The target is a phosphopantetheine attachment site family protein from Yersinia pestis.

Target sequence: MEQLLCEQLQLLLNVVSIQSHDNFFALGGDSFIAIRLTSVLRRNYGVELPLWKIFSVQTIAQIALVMEPAHQSAGRIQFVEDSI

Starting antibody Fv, with VH and VL each numbered sequentially: VH: QVQLQQSGPRLVRPSQTLSLTCAISGDSVSNSFALWSWIRQSPSRGLEWLGRTHYIYRWRNDYAVSVKSRITVNPDTSRNQFTLQLNSVTPEDTALYYCARLAFSEYGGFEGLDYWGQGTLVTVSS VL: QSALTQPASVSGSPGQSITISCTGTSSDLGEDSFVSWYQQHPDKAPKVLLYEVSKRASGVSSRFSGSKSGNTASLTISGLQAEDQADYHCSSEKGRSGSVFGGGTKLTVL

The two are predicted to dock like this:
């Protein structure tokens, strides 16, 4: 979850590096970036991250903890904790 | 039922500052799911976004490149309003000015510019 | 010059369907763009019709529909009515760069 989040945020914010302790808003995050992030995660990766969860936390690590896989409705992906 | 009520002078002389106020009812200027925008409209340029203010963790402003050196947009939480100041105006700044809310849903969508003020025709003339 | 290109005018008769195009760069209207459409009657503020390309705003008739293919968004109005006579604007949200708008399309209902 955190690695996917960092990769997507590097693209959306056009930054070269993101650390888990970085603050989403300090990196240049805002409501518009958050909407694009939630859309990309849901559409392309089957991950749910509502805006209100993003606004309730501040760091990349904290956001990653509130990301949830969309339950198998996105192409019946079997979610296994040990899978890569 | 959000309402945006504009006020301010309709005639401004060249080189002076254009100042407009947008009063908000039915929502808060500090709502994190809203960006509070100024947009103008003229026959030659159509609709033109000028700038906005929004509260996300802190107050943030975004300004159009074309006016960035002359524009300020300020929130006022005590009066639940936001203002436009456009310095050093010329006759080319003559336009119908709107304030508007850019709305987001709490679940990752947006609903566009869903509420607009009534519009203020500002003439820049000597 | 408008960032998005719309036809200056379109016309149709009551009951017909018409389509208004909105074309831009891949930066403005490409994949993942946030496209909205606005209706503006004379002497009135614009009113949002569609957002996120094809979603209708509250209270908007199902006669209004939207689509996007490549860098072109389209507004289709079916079953034209006299009250549809207005200006129509497309827009895209560009994050910190703000909103970009088309030049507007005047719809005449004959």
């Amino acid at each position: 979850m955190e690695q996917l989040l960092c990769e997507q945020l590097q693209l959306l914010l056009n930054v070269v590096s993101i650390q888990s302790h970085d603050n989403f808003f300090a990196l240049g995050g805002d409501s518009f970036i958050a909407i694009r992030l939630t859309s990309v995660l849901r559409r392309n990766y089957g991950v749910e991250l509502p805006l209100w969860k993003i606004f309730s936390v501040q760091t990349i690590a904290q956001i990653a903890l509130v990301m949830e896989p969309a339950h198998q409705s996105a192409g019946r992906i079997q979610f296994v904790e040990d899978s890569i | 039922q959000v309402q945006l009520q504009q006020s301010g002078p309709r005639l401004v002389r060249p080189s002076q500052t254009l100042s407009l106020t947008c009063a908000i009812s039915g929502d808060s200027v500090s709502n994190s799911f809203a960006l509070w925008s100024w947009i103008r409209q003229s026959p030659s340029r159509g609709l033109e976004w000028l700038g906005r203010t929004h509260y996300i963790y802190r107050w943030r402003n975004d300004y159009a490149v074309s006016v960035k050196s002359r524009i300020t947009v300020n929130p006022d939480t005590s009066r639940n309003q936001f203002t436009l100041q456009l310095n050093s105006v010329t006759p080319e700044d003559t336009a119908l000015y709107y304030c508007a809310r850019l709305a987001f849903s709490e679940y990752g969508g947006f609903e566009g510019l869903d509420y607009w003020g009534q519009g203020t025709l500002v003439t820049v003339s000597s | 010059q408008s960032a998005l290109t719309q036809p200056a005018s379109v016309s149709g008769s009551p009951g017909q369907s018409i389509t208004i195009s909105c074309t831009g760069t891949s930066s403005d209207l490409g994949e993942d763009s946030f496209v909205s459409w606005y209706q503006q009657h004379p002497d009135k503020a614009p009113k949002v019709l569609l957002y996120e390309v094809s979603k209708r705003a509250s209270g908007v008739s199902s006669r209004f529909s939207g689509s996007k293919s490549g860098n072109t968004a389209s507004l289709t109005i079916s079953g034209l009515q006299a009250e549809d006579q207005a200006d129509y604007h497309c827009s895209s949200e560009k994050g910190r760069s703000g909103s970009v708008f088309g030049g507007g399309t005047k719809l005449t209902v004959l």

All structures and outcomes here are computed predictions that have not been checked by experiment.

Problem: In CDR-H3, VH F104 rests against target S31, I35 and L51, while VH Y107 meets target P50 and W52 and hydrogen-bonds through its backbone to target R42. Should VH F104→Y + Y107→N be considered a gain-of-binding mutant?

Solution: No, it is predicted to lose binding heavily. No reliable pose emerges. Burying a hydroxyl at VH 104 or losing hydrophobic bulk at VH 107 could be responsible.

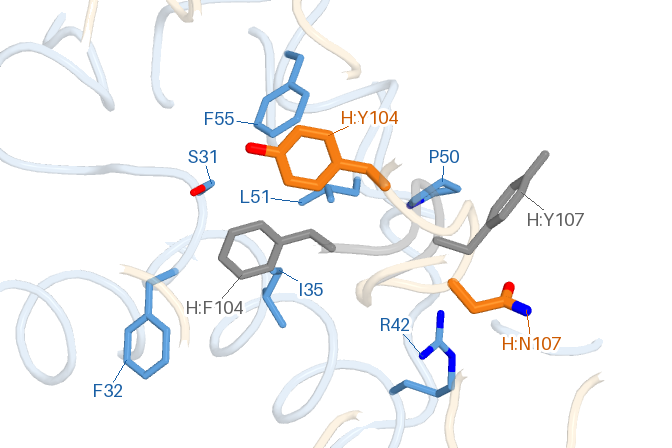
VH F104→Y + Y107→N near target I35, P50 and L51, with old side chains gray, new ones orange and target residues blue. Dashes in these pictures mark polar contacts in a single prediction; some don't hold up in repeat predictions, and the text doesn't count them.

Problem: VH Y57 in CDR-H2 touches target N23, F25 and Q58, and VH Y107 lies against target P50 and W52. Classify binding after VH Y57→R + Y107→F as increased, decreased or unchanged.

Solution: Unchanged, by prediction. VH R57 keeps target F25 and hydrogen-bonds to the backbone of target S56 and V57, perhaps offsetting the looser fit of VH F107.

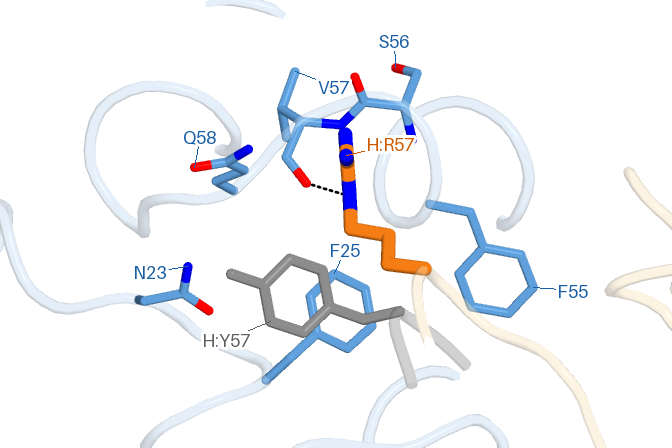
VH Y57→R with target F25, S56 and V57.

Problem: VH G108 in CDR-H3 grazes target I35, T38 and L51. Can you tell me whether binding gets worse or better with VH G108→E?

Solution: Most likely neither, as modelled. The glutamate finds no lasting partner, so its charge may stay in solvent. VH E106 gains contact with target W52.

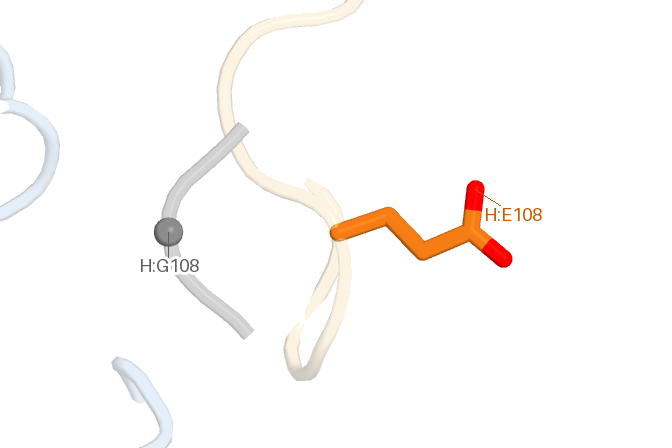
VH G108→E, with the old binder overlaid on the new pose and no target residue close enough to draw.

Problem: VH L35 in CDR-H1 brushes target S31, and VL E93 in CDR-L3 leans on target F32. What is your verdict on VH L35→D + VL E93→D: a help, a hindrance or neither?

Solution: Neither, the prediction suggests. VL D93 still reaches target F32, which VH D35 only skims, so little packing seems to change.

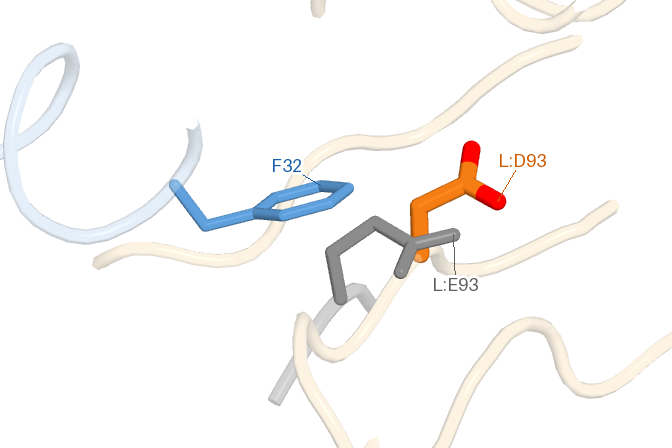
VL E93→D beside target F32.

Problem: VH Y107 contacts target R42, P50 and W52. If VH Y107→F were made alone, would you call the result a stronger or weaker binder?

Solution: Neither; predicted binding is comparable. Phenylalanine keeps only faint contact with target R42 and P50, yet the hydroxyl appears dispensable.

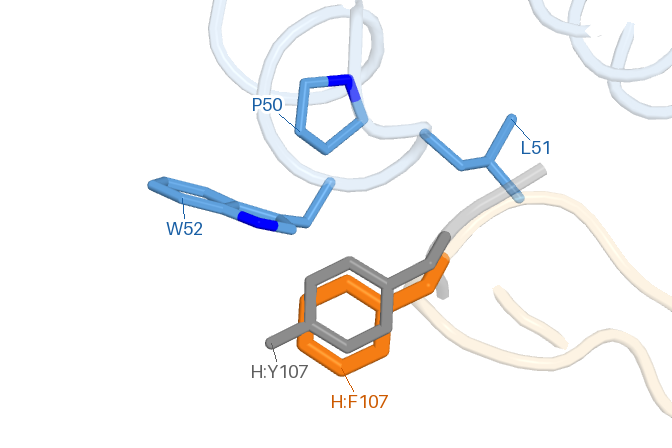
VH Y107→F with target P50, L51 and W52.

Problem: VH I56 in CDR-H2 sits against target F25 and F55. Evaluate how VH I56→V compares with the baseline, which is still the starting design.

Solution: It is predicted to outperform the baseline, and replaces it. Valine keeps both aromatic partners, and VH E106 gains contact with target W52. Being one carbon smaller may ease the fit against the rings.

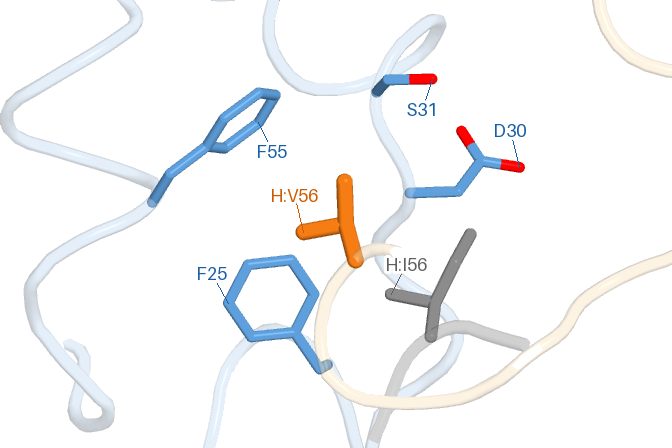
VH I56→V with target F25 and F55.

Problem: In CDR-H1, VH N31 has no stable target partner, while VH F33 covers target L51, W52 and F55. Should VH N31→T + F33→L be considered a gain-of-binding mutant?

Solution: No, the computed effect is neutral. VH T31 stays unengaged and VH L33 keeps only target W52. New contacts, VH Y107 with target E48 and VL R96 with target F32, may compensate.

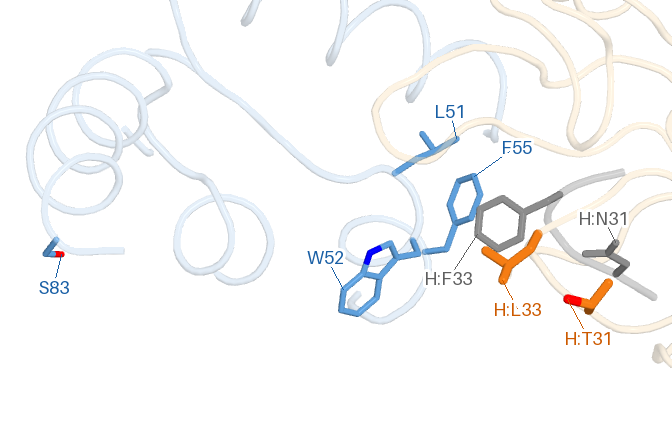
VH N31→T + F33→L with target L51, W52 and F55.

Problem: VH F110 in CDR-H3 just reaches target F32. Classify binding after VH F110→Y as increased, decreased or unchanged.

Solution: Unchanged in the model. Tyrosine settles against target F32 and I35, but VH E106 and Y107 lose their hold on target W52, plausibly cancelling the benefit.

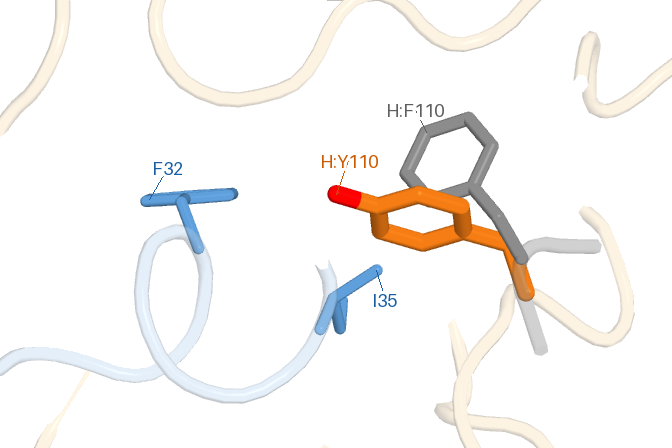
VH F110→Y with target F32 and I35.

Problem: VH E111 in CDR-H3 makes no persistent target contact. Can you tell me, please, whether binding gets worse or better with VH E111→W?

Solution: Better, by prediction, and the edit joins the baseline. The contacts do not explain it: tryptophan has no steady partner either, and VL R96 loses its salt bridge to target D30.

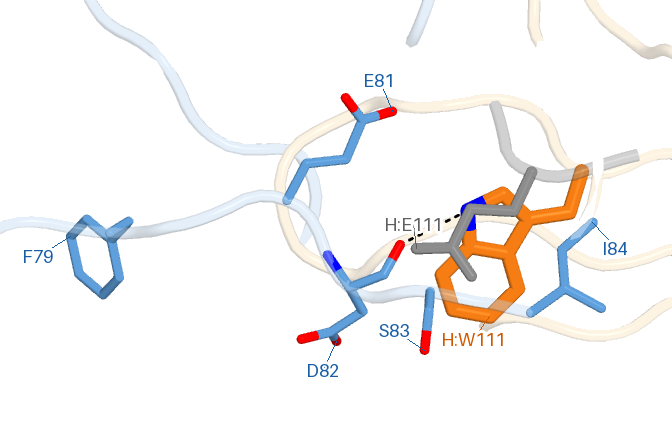
VH E111→W with target F79, E81 and D82.

Problem: VH R52 in CDR-H2 lies against target F32. Would you judge VH R52→M a help, a hindrance or neither?

Solution: A hindrance to predicted binding. Methionine still meets target F32, but the pose shifts: VH S32 loses target F55, and VH F33 loses target L51 and W52. Other contacts form, yet arginine seems to support a better orientation.

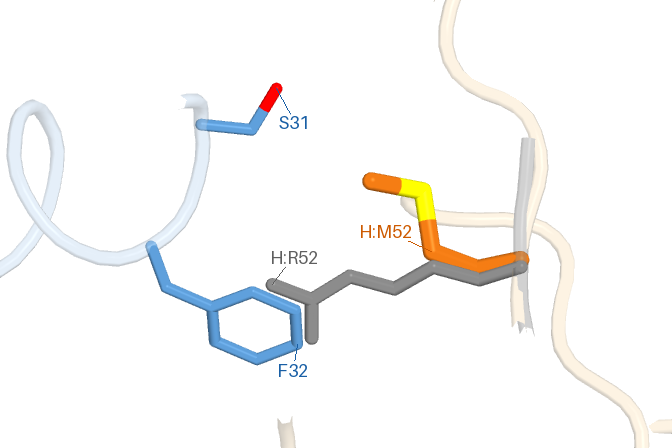
VH R52→M near target S31 and F32, with the old binder overlaid on the new pose.

Problem: VH S32 in CDR-H1 touches target F55. If VH S32→T were made, would the binder be stronger or weaker?

Solution: Neither; it is expected to bind much as before. Threonine keeps that contact, so the extra methyl group apparently fits without adding much.

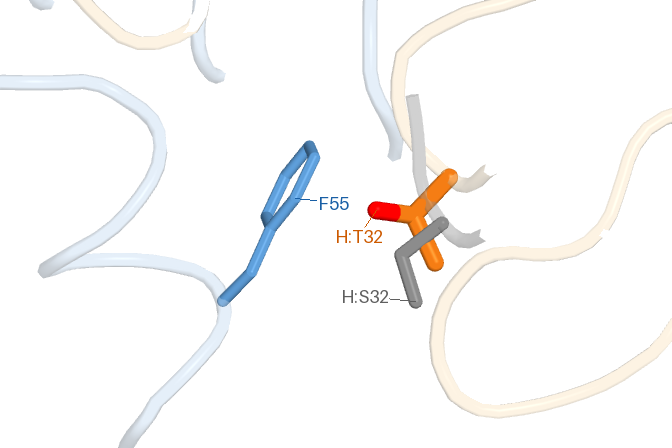
VH S32→T beside target F55.

Problem: VH Y57 hydrogen-bonds to target N23 and touches target F25 and Q58, while VH Y107 rests on target P50 and W52. Evaluate VH Y57→S + Y107→I against the baseline.

Solution: The prediction roughly matches the baseline. VH S57 merely brushes target Q58, and VH I107 makes scattered light contacts, including target P50 and L51. Neither ring seems essential, despite its packing.

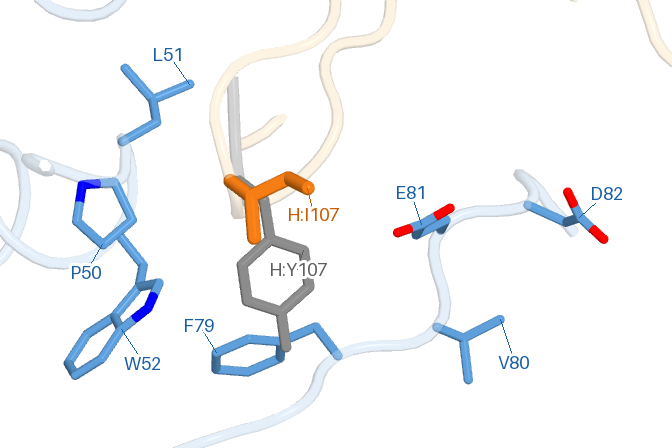
VH Y107→I with target P50, L51, W52 and F79.

Problem: VH S32 contacts target F55, and VH L102 in CDR-H3 grazes target F32. Should VH S32→G + L102→R be considered a gain-of-binding mutant?

Solution: No, predicted binding falls sharply. VH G32 hardly reaches target F55, VH R102 finds no stable partner, and VH Y107 loses target W52. Glycine may loosen its loop, or arginine may bring an unpaired charge into nonpolar surroundings; the pair cannot separate these explanations.

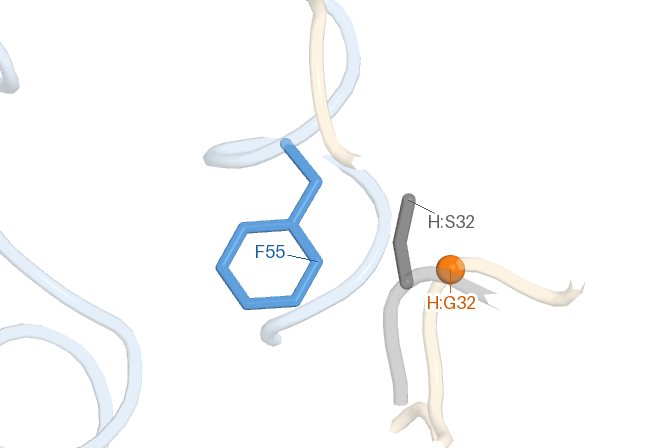
VH S32→G beside target F55.

Problem: VH L35 now presses on target F32, which VH F110 only skims. Classify binding after VH L35→A + F110→Y as increased, decreased or unchanged.

Solution: Increased, as computed, and both edits enter the baseline. VH A35 draws back from target F32, VH Y110 engages target F32 and I35, and VH H54 also meets target F32. The tyrosine alone is neutral on an earlier baseline, so alanine may make room for it, though alanine is untested alone.

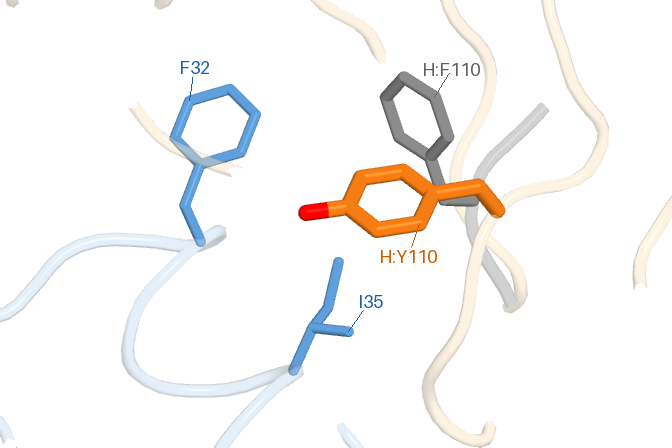
VH F110→Y alongside target F32 and I35.

Problem: VL G95 in CDR-L3 lightly touches target F32. Can you tell me whether binding gets worse or better with VL G95→Y?

Solution: Worse, according to the prediction. Both VL Y95 and VH L102 gain packing against target F32, so the contacts do not explain the loss. The loop may need glycine's small size or backbone freedom.

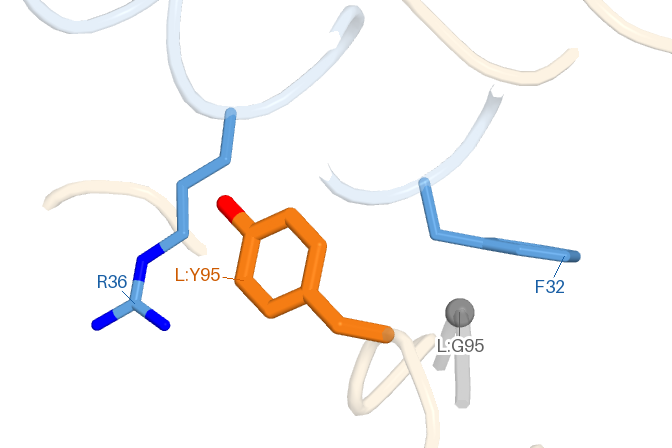
VL G95→Y with target F32 and R36.

Problem: VH Y57 leans on target F25, and VH Y110 on target F32 and I35. Could you give me your verdict on VH Y57→F + Y110→H: a help, a hindrance or neither?

Solution: A large predicted hindrance. VH F57 keeps target F25 and adds F55, but VH H110 only grazes target I35. VH H54 also loses target F32, and VH F104 loses target L51. Since VH 57 accepts other replacements, the smaller, more polar histidine is the likelier cause.

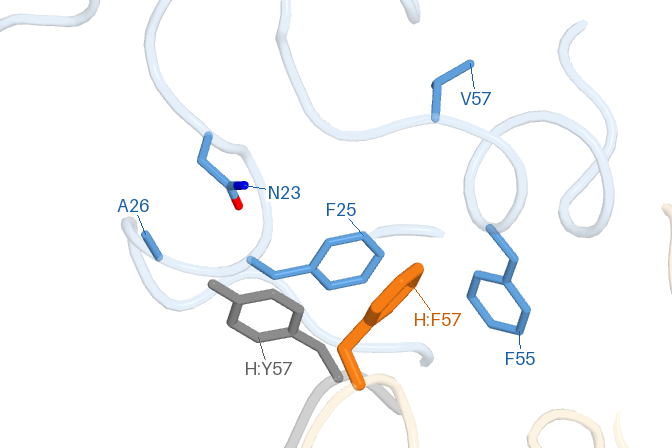
VH Y57→F with target F25 and F55.

Problem: VH R60 in CDR-H2 hydrogen-bonds to the backbone of target G28, and VH E106 in CDR-H3 pairs backbone to backbone with target L51 and W52. If VH R60→Q + E106→A were made, would you call the binder stronger or weaker?

Solution: Stronger, as modelled, and both edits are kept. VH Q60 touches and hydrogen-bonds to target D30, while VH R58 gains a bond to the backbone of target G29. VH A106 retains the backbone pairing and the packing against target W52. The new polar contacts, the removal of a charge beside a hydrophobic patch, or both could account for the gain.

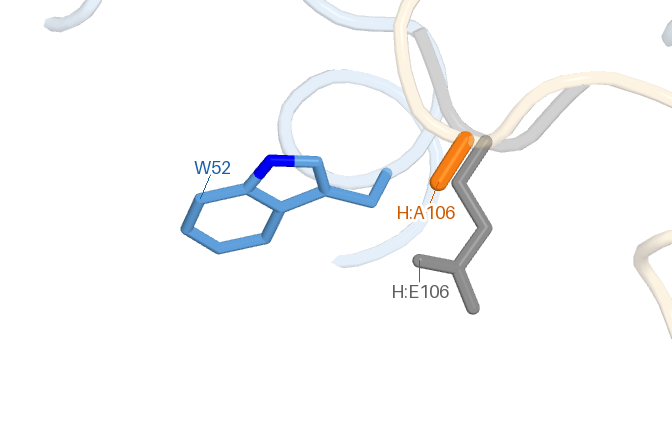
VH E106→A beside target W52.

The best design carries VH L35→A + I56→V + R60→Q + E106→A + F110→Y + E111→W, with VL unchanged. It is predicted to bind far better than the start, through a confidently modelled interface.

Its sequence: VH: QVQLQQSGPRLVRPSQTLSLTCAISGDSVSNSFAAWSWIRQSPSRGLEWLGRTHYVYRWQNDYAVSVKSRITVNPDTSRNQFTLQLNSVTPEDTALYYCARLAFSAYGGYWGLDYWGQGTLVTVSS VL: QSALTQPASVSGSPGQSITISCTGTSSDLGEDSFVSWYQQHPDKAPKVLLYEVSKRASGVSSRFSGSKSGNTASLTISGLQAEDQADYHCSSEKGRSGSVFGGGTKLTVL

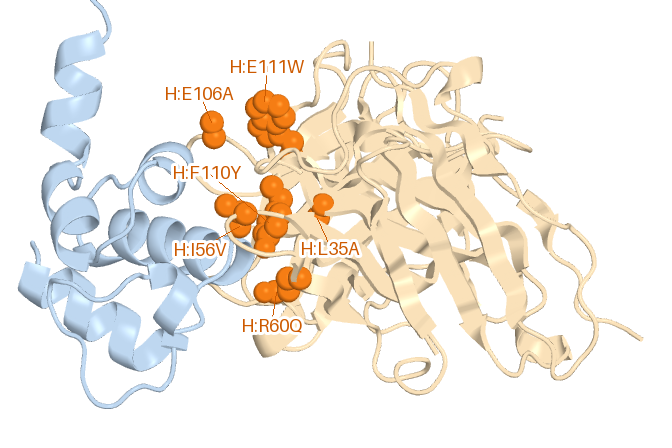
The whole final complex, with the target pale blue, the binder pale orange and side chains that differ from the start as orange spheres.

The predictions favor a binder that covers the target's hydrophobic helical surface without crowding it. Around target F32 and I35, they favor phenylalanine at VH 104 and tyrosine at VH 110, the latter together with a small alanine at VH 35, while VH R52 and H54 also rest against target F32. Target F25 and F55 suit a compact valine at VH 56. Target L51 and W52 are covered by VH F33 and bonded to the backbone of VH 106, where alanine suffices.

Polar contacts complete the modelled interface: VH Q60 and VL R96 engage target D30, VH R58 bonds to the target backbone, and the acidic VL E31 and D32 pair with target R43. Tryptophan is preferred to glutamate at VH 111 for unclear reasons, and VH 57 and 107 tolerate several side chains.

The predictions argue against methionine at VH 52 and tyrosine at VL 95, and strongly against the pairs VH F104→Y + Y107→N, VH S32→G + L102→R and VH Y57→F + Y110→H. Each of those pairs puts a more polar side chain near target F32 or I35, which suggests caution with such edits around that patch.